Student: The target is a cupin from Flavobacteriaceae, with this sequence: MTLSEIEQASIHSELPIVKNIFNTDGSSLIAIGMKSGAVLDEHKAPCKAKLMVIKGEIDFNTATESRRLAVYDSYDIPLDVTHSVEAYEDALFLLMLES

The starting nanobody is: QVQLVETGGGLVQPGGSLRLSCTASGFTFSDYAMNWVRQAPGKGLEWLSSIGGGGRTITYADSVKGRFTISRDNAKNTLYLQMNSLQPDDTAVYFCARGSNVWMMTDLAYWGQGTQVTVSS

The predicted pose of the binder on its target:
């Protein structure tokens, strides 16, 4: 799926639309589309991950803080920290994974 | 290794109720969305419901909405499906399933062996 297709699918879904865009032997690129109010539920990143917002705004939430990320913000996701992501508005972001 | 084991299937009369369990091992259960899927005799796979790792994000297929309730107990590494108002066309093998990674909710890569549910007079 293209980023445009992921974005279009996300506006019709109660769940985040999550797709692998690119995979190599040690790296992955995942795209996530979320309509406003959608939640990527609590989890921990199992590997080094960087998040980059392509469209819209999201909240990156932990037990102790909430961080707003806007278009073109990037954020190094802390390892072994339980978090969720909530779309403040219709949003599209990338996860760049290194294992 | 990832293991998923469904239990709680059986024979029930139309209009009856049944609760399925899926015990998980080999991964950090609370980090993953979990799913229920069924396969009726001679039919393809039908996705039924998903629940996120924290239990906050829940969705249902239209065919079961209002009758089935997905839940999880992360302390027991167990996924549940409460099935009410069962009808003969709910007869199927029921599977729990997990995506390939913590972000992939419906890319179902790991499956249990299934538990048979039969709704018959």
């Amino acid at each position: 799926m293209t980023l445009s297709e992921i974005e279009q699918a996300s506006i019709h879904s109660e769940l985040p639309i999550v797709k692998n865009i690119f995979n190599t032997d040690g790296s992955s690129l995942i795209a996530i589309g979320m309509k406003s109010g959608a939640v990527l539920d609590e989890h921990k990143a199992p590997c080094k991950a960087k998040l980059m917002v392509i469209k819209g705004e999201i909240d990156f939430n932990t037990a102790t803080e909430s961080r707003r990320l806007a278009v073109y913000d990037s954020y190094d996701i802390p390892l072994d920290v339980t978090h969720s992501v909530e779309a403040y508005e219709d949003a599209l972001f990338l996860l760049m994974l290194e294992s | 290794q990832v293991q998923l084991v469904e239990t709680g299937g059986g024979l029930v009369q139309p209009g009856g109720s049944l609760r399925l369990s899926c015990t998980a091992s080999g991964f950090t259960f609370s980090d993953y969305a979990m799913n229920w899927v069924r396969q009726a005799p001679g039919k393809g796979l039908e996705w039924l419901s998903s629940i996120g790792g924290g239990g906050r994000t829940i969705t249902y297929a239209d065919s079961v909405k209002g009758r089935f309730t997905i839940s999880r107990d992360n302390a027991k590494n167990t996924l549940y499906l409460q099935m009410n108002s069962l009808q003969p066309d709910d007869t199927a093998v029921y599977f729990c399933a997990r995506g390939s990674n913590v972000w992939m909710m419906t890319d179902l890569a790991y499956w249990g062996q299934g538990t048979q549910v039969t709704v018959s007079s």

Tutor: Every structure and binding outcome here is a prediction, with no experimental measurement behind it.

Student: I only have budget for variants that improve binding. Numbering sequentially along each chain, does the nanobody mutation R56F qualify?

Tutor: It doesn't; predicted binding falls far below the starting design, our baseline. In CDR2, R56 hydrogen-bonds through its backbone to target D41. Phenylalanine could offer that same bond, yet no reliable pose emerges, which suggests the arginine side chain matters too.

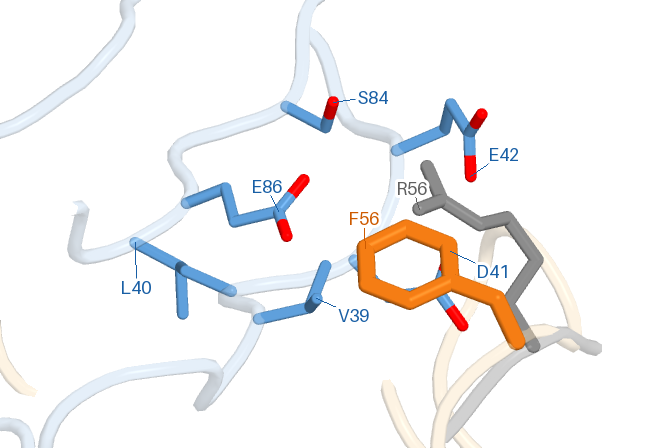
R56F laid onto the earlier pose near target V39, D41 and E86, with the old side chain gray, the new one orange and target residues blue. Throughout, dashed lines are the polar contacts of just the one model drawn; the description keeps to bonds found in a majority of the models.

Student: Does I58V undermine what the baseline already does well?

Tutor: Yes, predicted binding weakens. I58 in CDR2 has no consistent target contact, and the valine design cannot be placed with confidence. Contacts don't explain this; perhaps the larger side chain supports the loop.

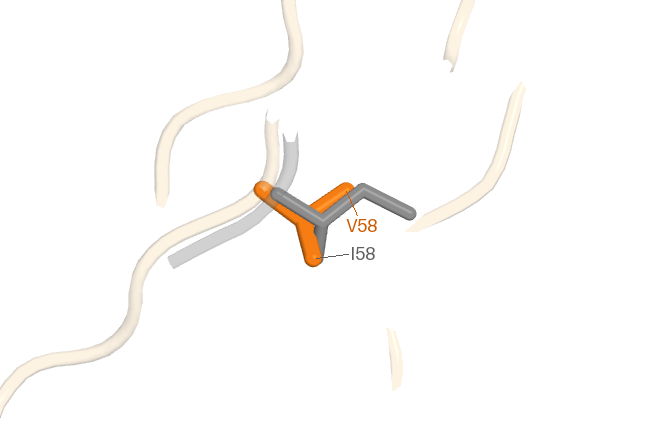
I58V, with no target residue close enough to draw.

Student: How does S50T stack up against the baseline?

Tutor: Ahead of it in predicted binding, so T50 is carried forward. At the start of CDR2, serine only grazes target L15, whereas threonine packs against it. The added methyl group probably suits leucine's nonpolar surface.

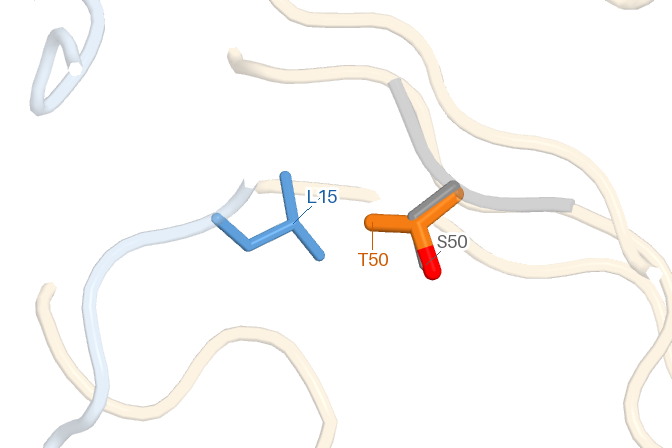
S50T beside target L15.

Student: Does G55S earn a place in my budget?

Tutor: It does; predicted binding rises sharply, and S55 joins T50 in the baseline. Glycine and serine both make a backbone hydrogen bond to target D41, so that contact doesn't explain the gain. Serine, being less flexible, may steady this CDR2 turn.

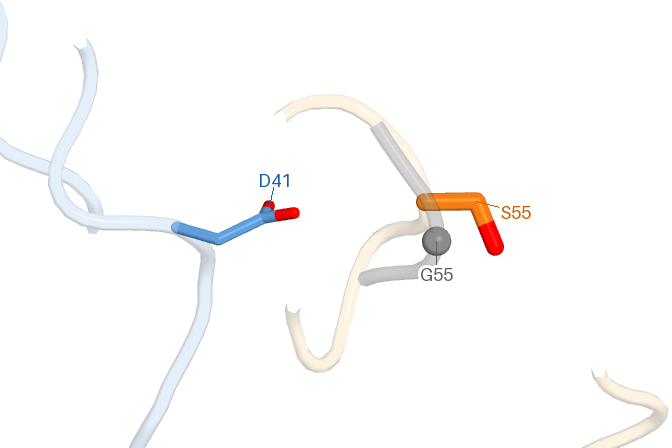
G55S beside target D41.

Student: Does G54K undercut the baseline?

Tutor: Yes, severely, in the prediction. Lysine keeps this CDR2 position's backbone bond to target D41, packs against D41 and E42, and hydrogen-bonds to the E42 backbone. Binder G53, R56 and T57 gain contacts too. However, binder D31 loses its packing, hydrogen bond and salt bridge with target K44, which may outweigh all those additions.

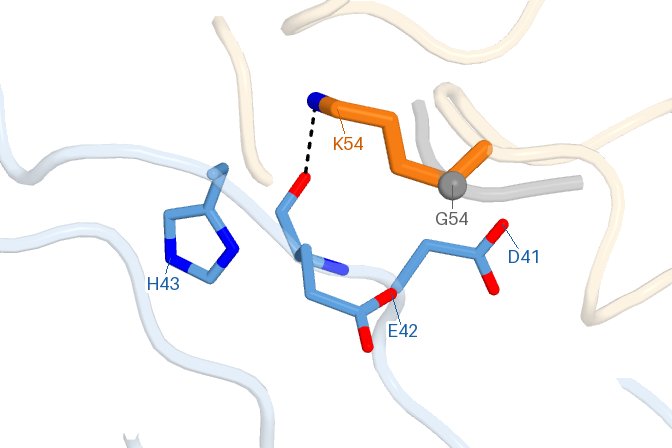
G54K with target D41, E42 and H43.

Student: How does M104D compare with the baseline on binding?

Tutor: Roughly level, as modelled, so M104 stays. This CDR3 methionine lies against target V18, K19, N20 and I30, while aspartate reaches only V18. Binder M105 gains contact with target L15, and binder W103 loses target A45. Methionine's broad reach appears dispensable.

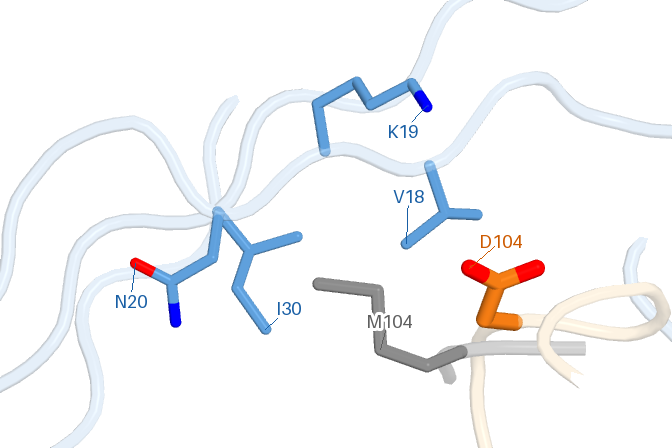
M104D with target V18, K19, N20 and I30.

Student: If I pay only for better binding, does T106Y qualify?

Tutor: It doesn't; computed binding goes down. T106 in CDR3 merely brushes target L15, whereas tyrosine packs there and hydrogen-bonds to the target's P16 backbone. Binder W103 gains target C47, but binder M105 loses P16. Tyrosine may displace its neighbour, though the contacts give no clear cause.

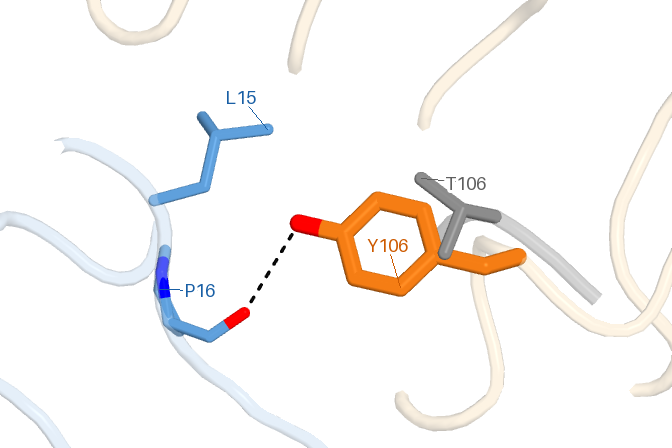
T106Y with target L15 and P16.

Student: Does S30A undermine the baseline's strengths?

Tutor: No, it is predicted to keep pace, and the baseline retains S30. Either residue at this CDR1 position only skims target E42, so the hydroxyl seems to contribute little.

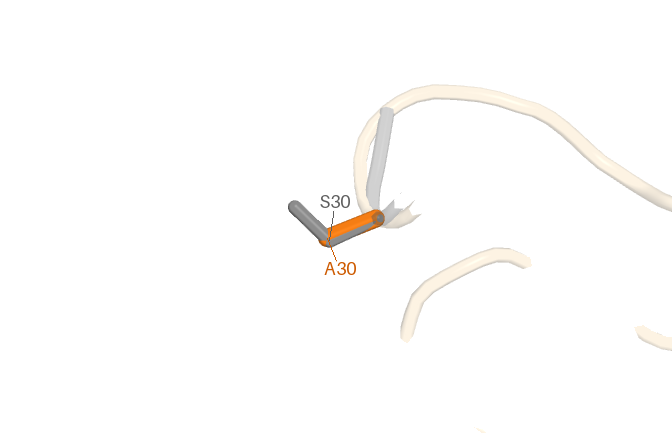
S30A, with no target residue near enough to show.

Student: Where does D31T stand against the baseline?

Tutor: Behind it in predicted binding. D31 in CDR1 rests against target H43 and K44, hydrogen-bonds to the K44 backbone and forms a salt bridge with that lysine. Threonine keeps only the packing, and binder M104 loses target I30. The negative carboxylate probably supplies something a neutral hydroxyl cannot.

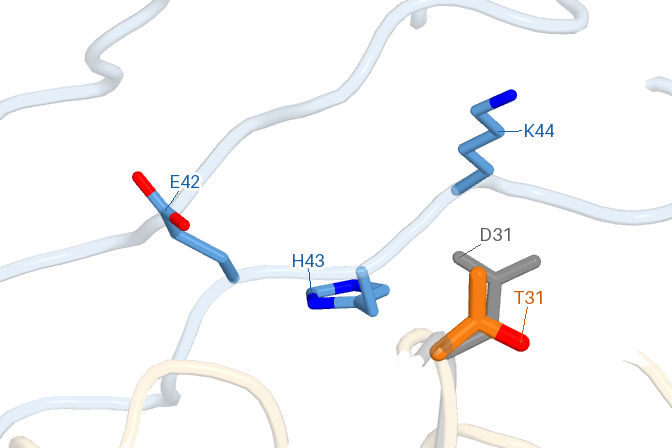
D31T with target E42, H43 and K44.

Student: Is G53R worth funding for better binding?

Tutor: It isn't; predicted binding drops steeply. G53 in CDR2 makes only faint contact with target D41 and E42, and arginine leaves the pose uncertain. Those acids might favor a positive charge, but there may be no room for a long side chain.

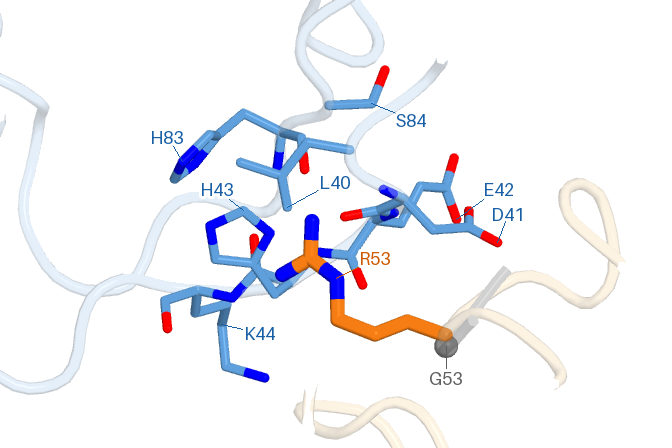
G53R laid onto the earlier pose near target D41, E42 and H43.

Student: Does V102I compromise what the baseline does well?

Tutor: Yes, expected binding is far weaker. V102 in CDR3 sits against target H43, and isoleucine also reaches P46. Binder W103 trades target A45 for L40, while binder D31 loses its packing and salt bridge with target K44. The extra bulk may shift the surrounding interface.

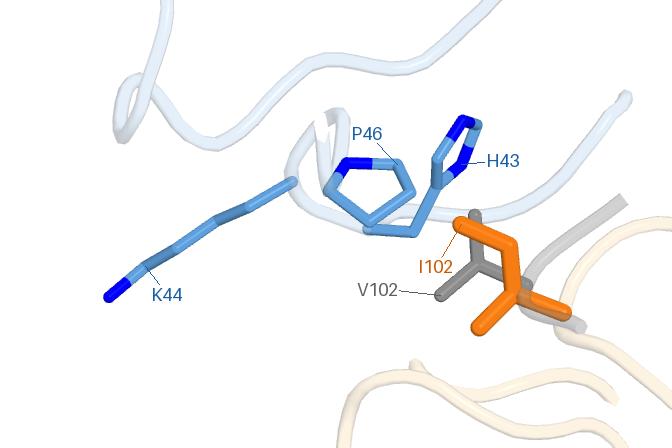
V102I with target H43, K44 and P46.

Student: How does V102D measure up to the baseline?

Tutor: Far behind in predicted binding. Valine's packing against target H43 gives way to a design with no dependable pose. Burying a charge where a nonpolar group sits is probably costly.

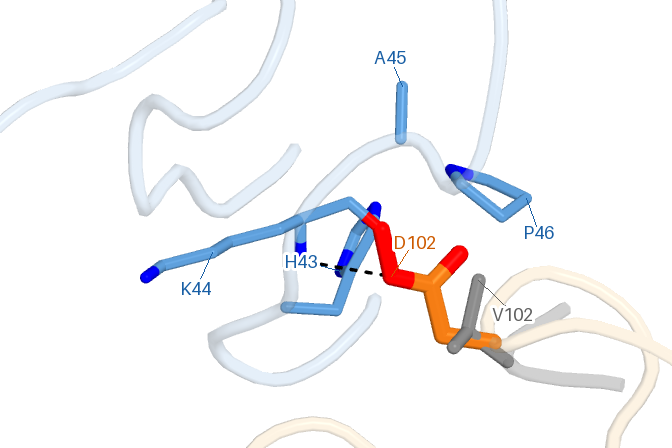
V102D with target H43, K44, A45 and P46.

Student: Does V102S qualify for my budget?

Tutor: No, modelled binding goes down greatly, and there is no trustworthy pose. Serine may be too small and polar to replace valine against target H43. Together, the three substitutions suggest that both size and nonpolar character matter here.

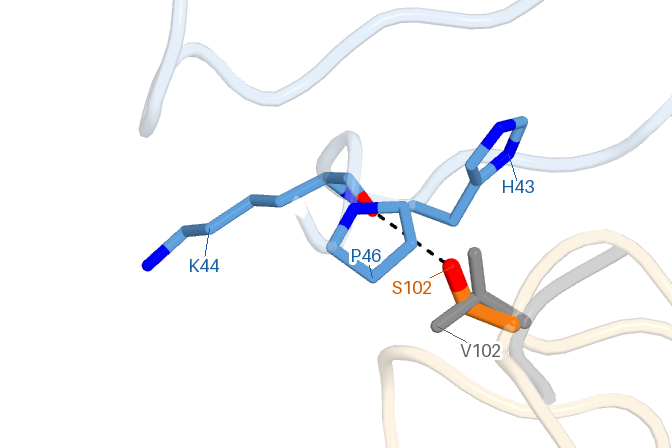
V102S with target H43, K44 and P46.

Student: Does D31Q undermine the baseline?

Tutor: Yes, by a wide predicted margin. Glutamine still packs against target K44, but lacks aspartate's salt bridge, hydrogen bond and H43 contact. Binder M104 again loses target I30. As with threonine, a neutral polar group seems a poor substitute for the acid.

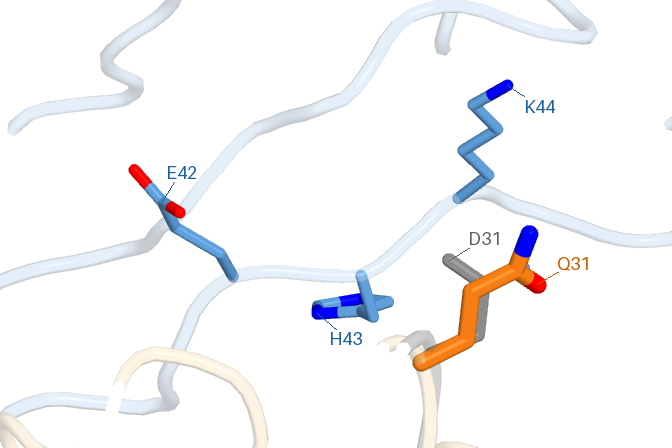
D31Q with target E42, H43 and K44.

Student: How does W103N stack up?

Tutor: Far behind the baseline in computed binding. W103 in CDR3 nestles among target I30, H43, A45, P46, L95 and L97, and hydrogen-bonds to H43. Asparagine yields no reliable pose, probably because a small polar group cannot fill this largely hydrophobic pocket.

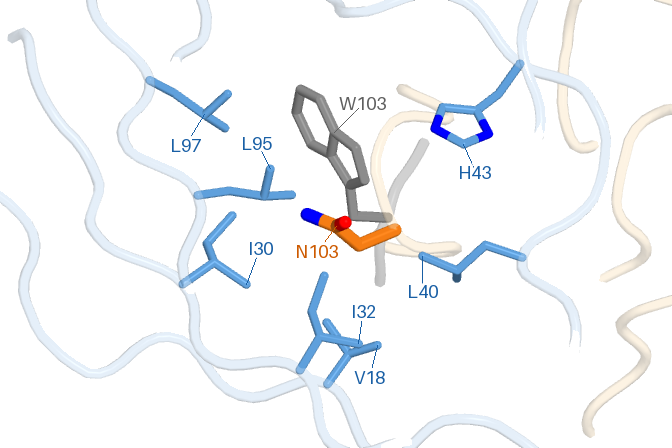
W103N with target I30, H43, L95 and L97.

Student: Would G53K meet my requirement for improved binding?

Tutor: It wouldn't; predicted binding is much weaker. Glycine sits lightly against target D41 and E42, while the lysine design has no convincing placement. Alongside arginine, this suggests tight space or a backbone shape that needs glycine, although only long, positive replacements are compared.

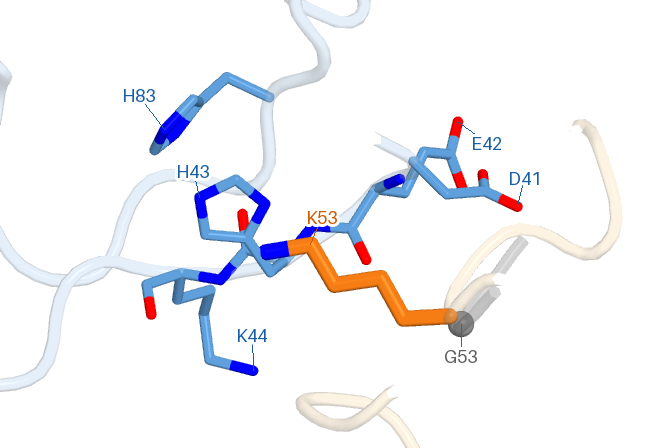
G53K laid onto the earlier pose near target D41, E42 and H43.

Student: Does R56N erode what the baseline achieves?

Tutor: Yes, predicted binding suffers heavily. In the current baseline, R56 keeps its backbone bond to target D41, lies along V39 and D41, hydrogen-bonds to S84 and forms a salt bridge with E86. Asparagine leaves the pose unresolved. Like phenylalanine, it lacks the long, positively charged side chain this patch seems to favor.

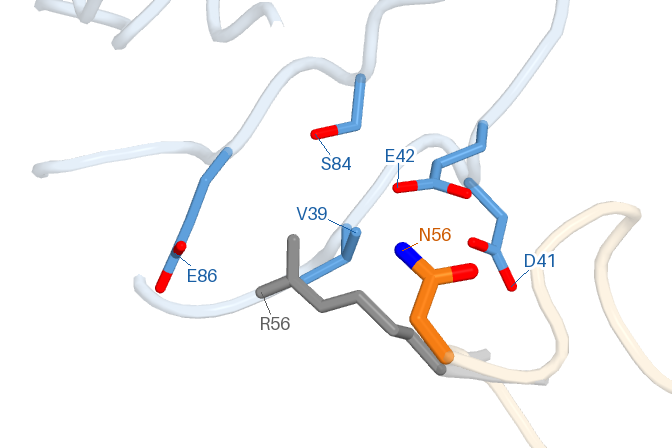
R56N laid onto the earlier pose near target V39, D41, S84 and E86.

Student: Where does T50D rank against the baseline?

Tutor: Far behind on expected binding. Threonine packs against target L15, whereas aspartate gives no dependable pose. Since threonine also beats serine, a little nonpolar surface probably suits that leucine much better than a charge.

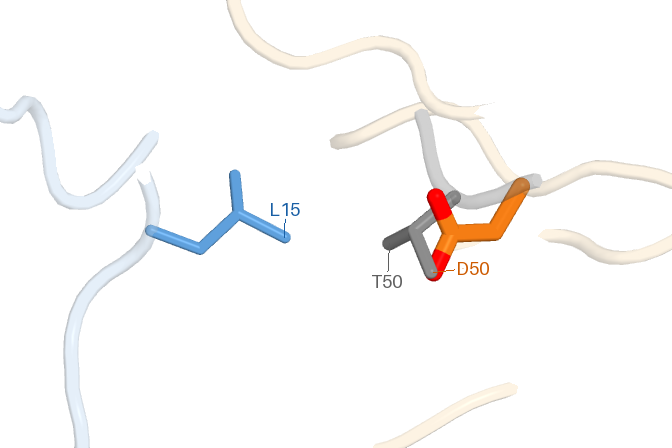
T50D beside target L15.

Student: Does W103L make the cut for my budget?

Tutor: It doesn't; predicted binding goes down. Of tryptophan's target partners, leucine keeps only H43 and L95, without the hydrogen bond. Binder D31 loses its packing with target H43 and its salt bridge to K44, and binder M104 loses target I30. Leucine costs less than asparagine, plausibly because it partly fills the hydrophobic pocket.

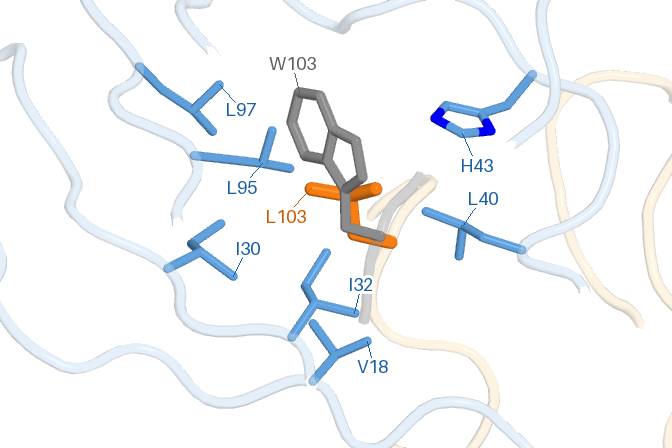
W103L with target I30, H43, L95 and L97.

Student: Which design ranks highest overall?

Tutor: The one carrying S50T and G55S, predicted to bind far better than the start: QVQLVETGGGLVQPGGSLRLSCTASGFTFSDYAMNWVRQAPGKGLEWLSTIGGGSRTITYADSVKGRFTISRDNAKNTLYLQMNSLQPDDTAVYFCARGSNVWMMTDLAYWGQGTQVTVSS

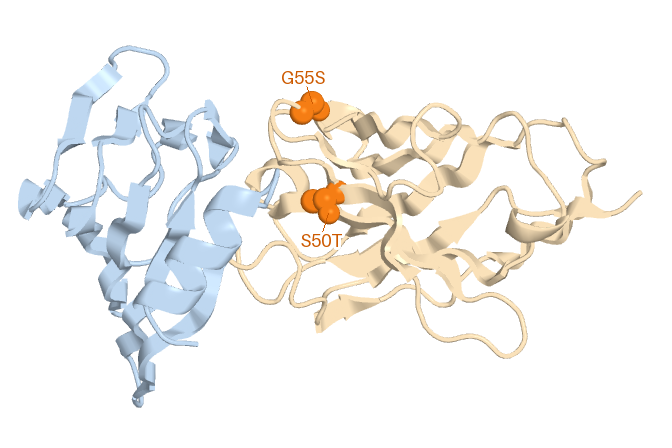
The final complex, with the target pale blue, the binder pale orange, and the S50T and G55S side chains as orange spheres.

Student: What does this target want from a binder?

Tutor: In this confidently modelled interface, the predictions favor a large aromatic, W103, in the pocket around target H43, L95 and L97, with a compact nonpolar V102 beside it. They also favor complementary charges: binder D31 for target K44, and binder R56 for target E86.

In CDR2, they favor backbone hydrogen bonds from positions 54 through 57 to target D41, with glycines at 53 and 54, serine at 55, and threonine at 50 against target L15. I58 and T106 are best retained, while S30A and M104D appear tolerated.

They argue against long, positive side chains at binder positions 53 and 54, acids at 50 or 102, resizing V102, shrinking W103 and neutralizing D31 or R56. Extra contacts also seem a poor trade when they disturb those already holding the interface together.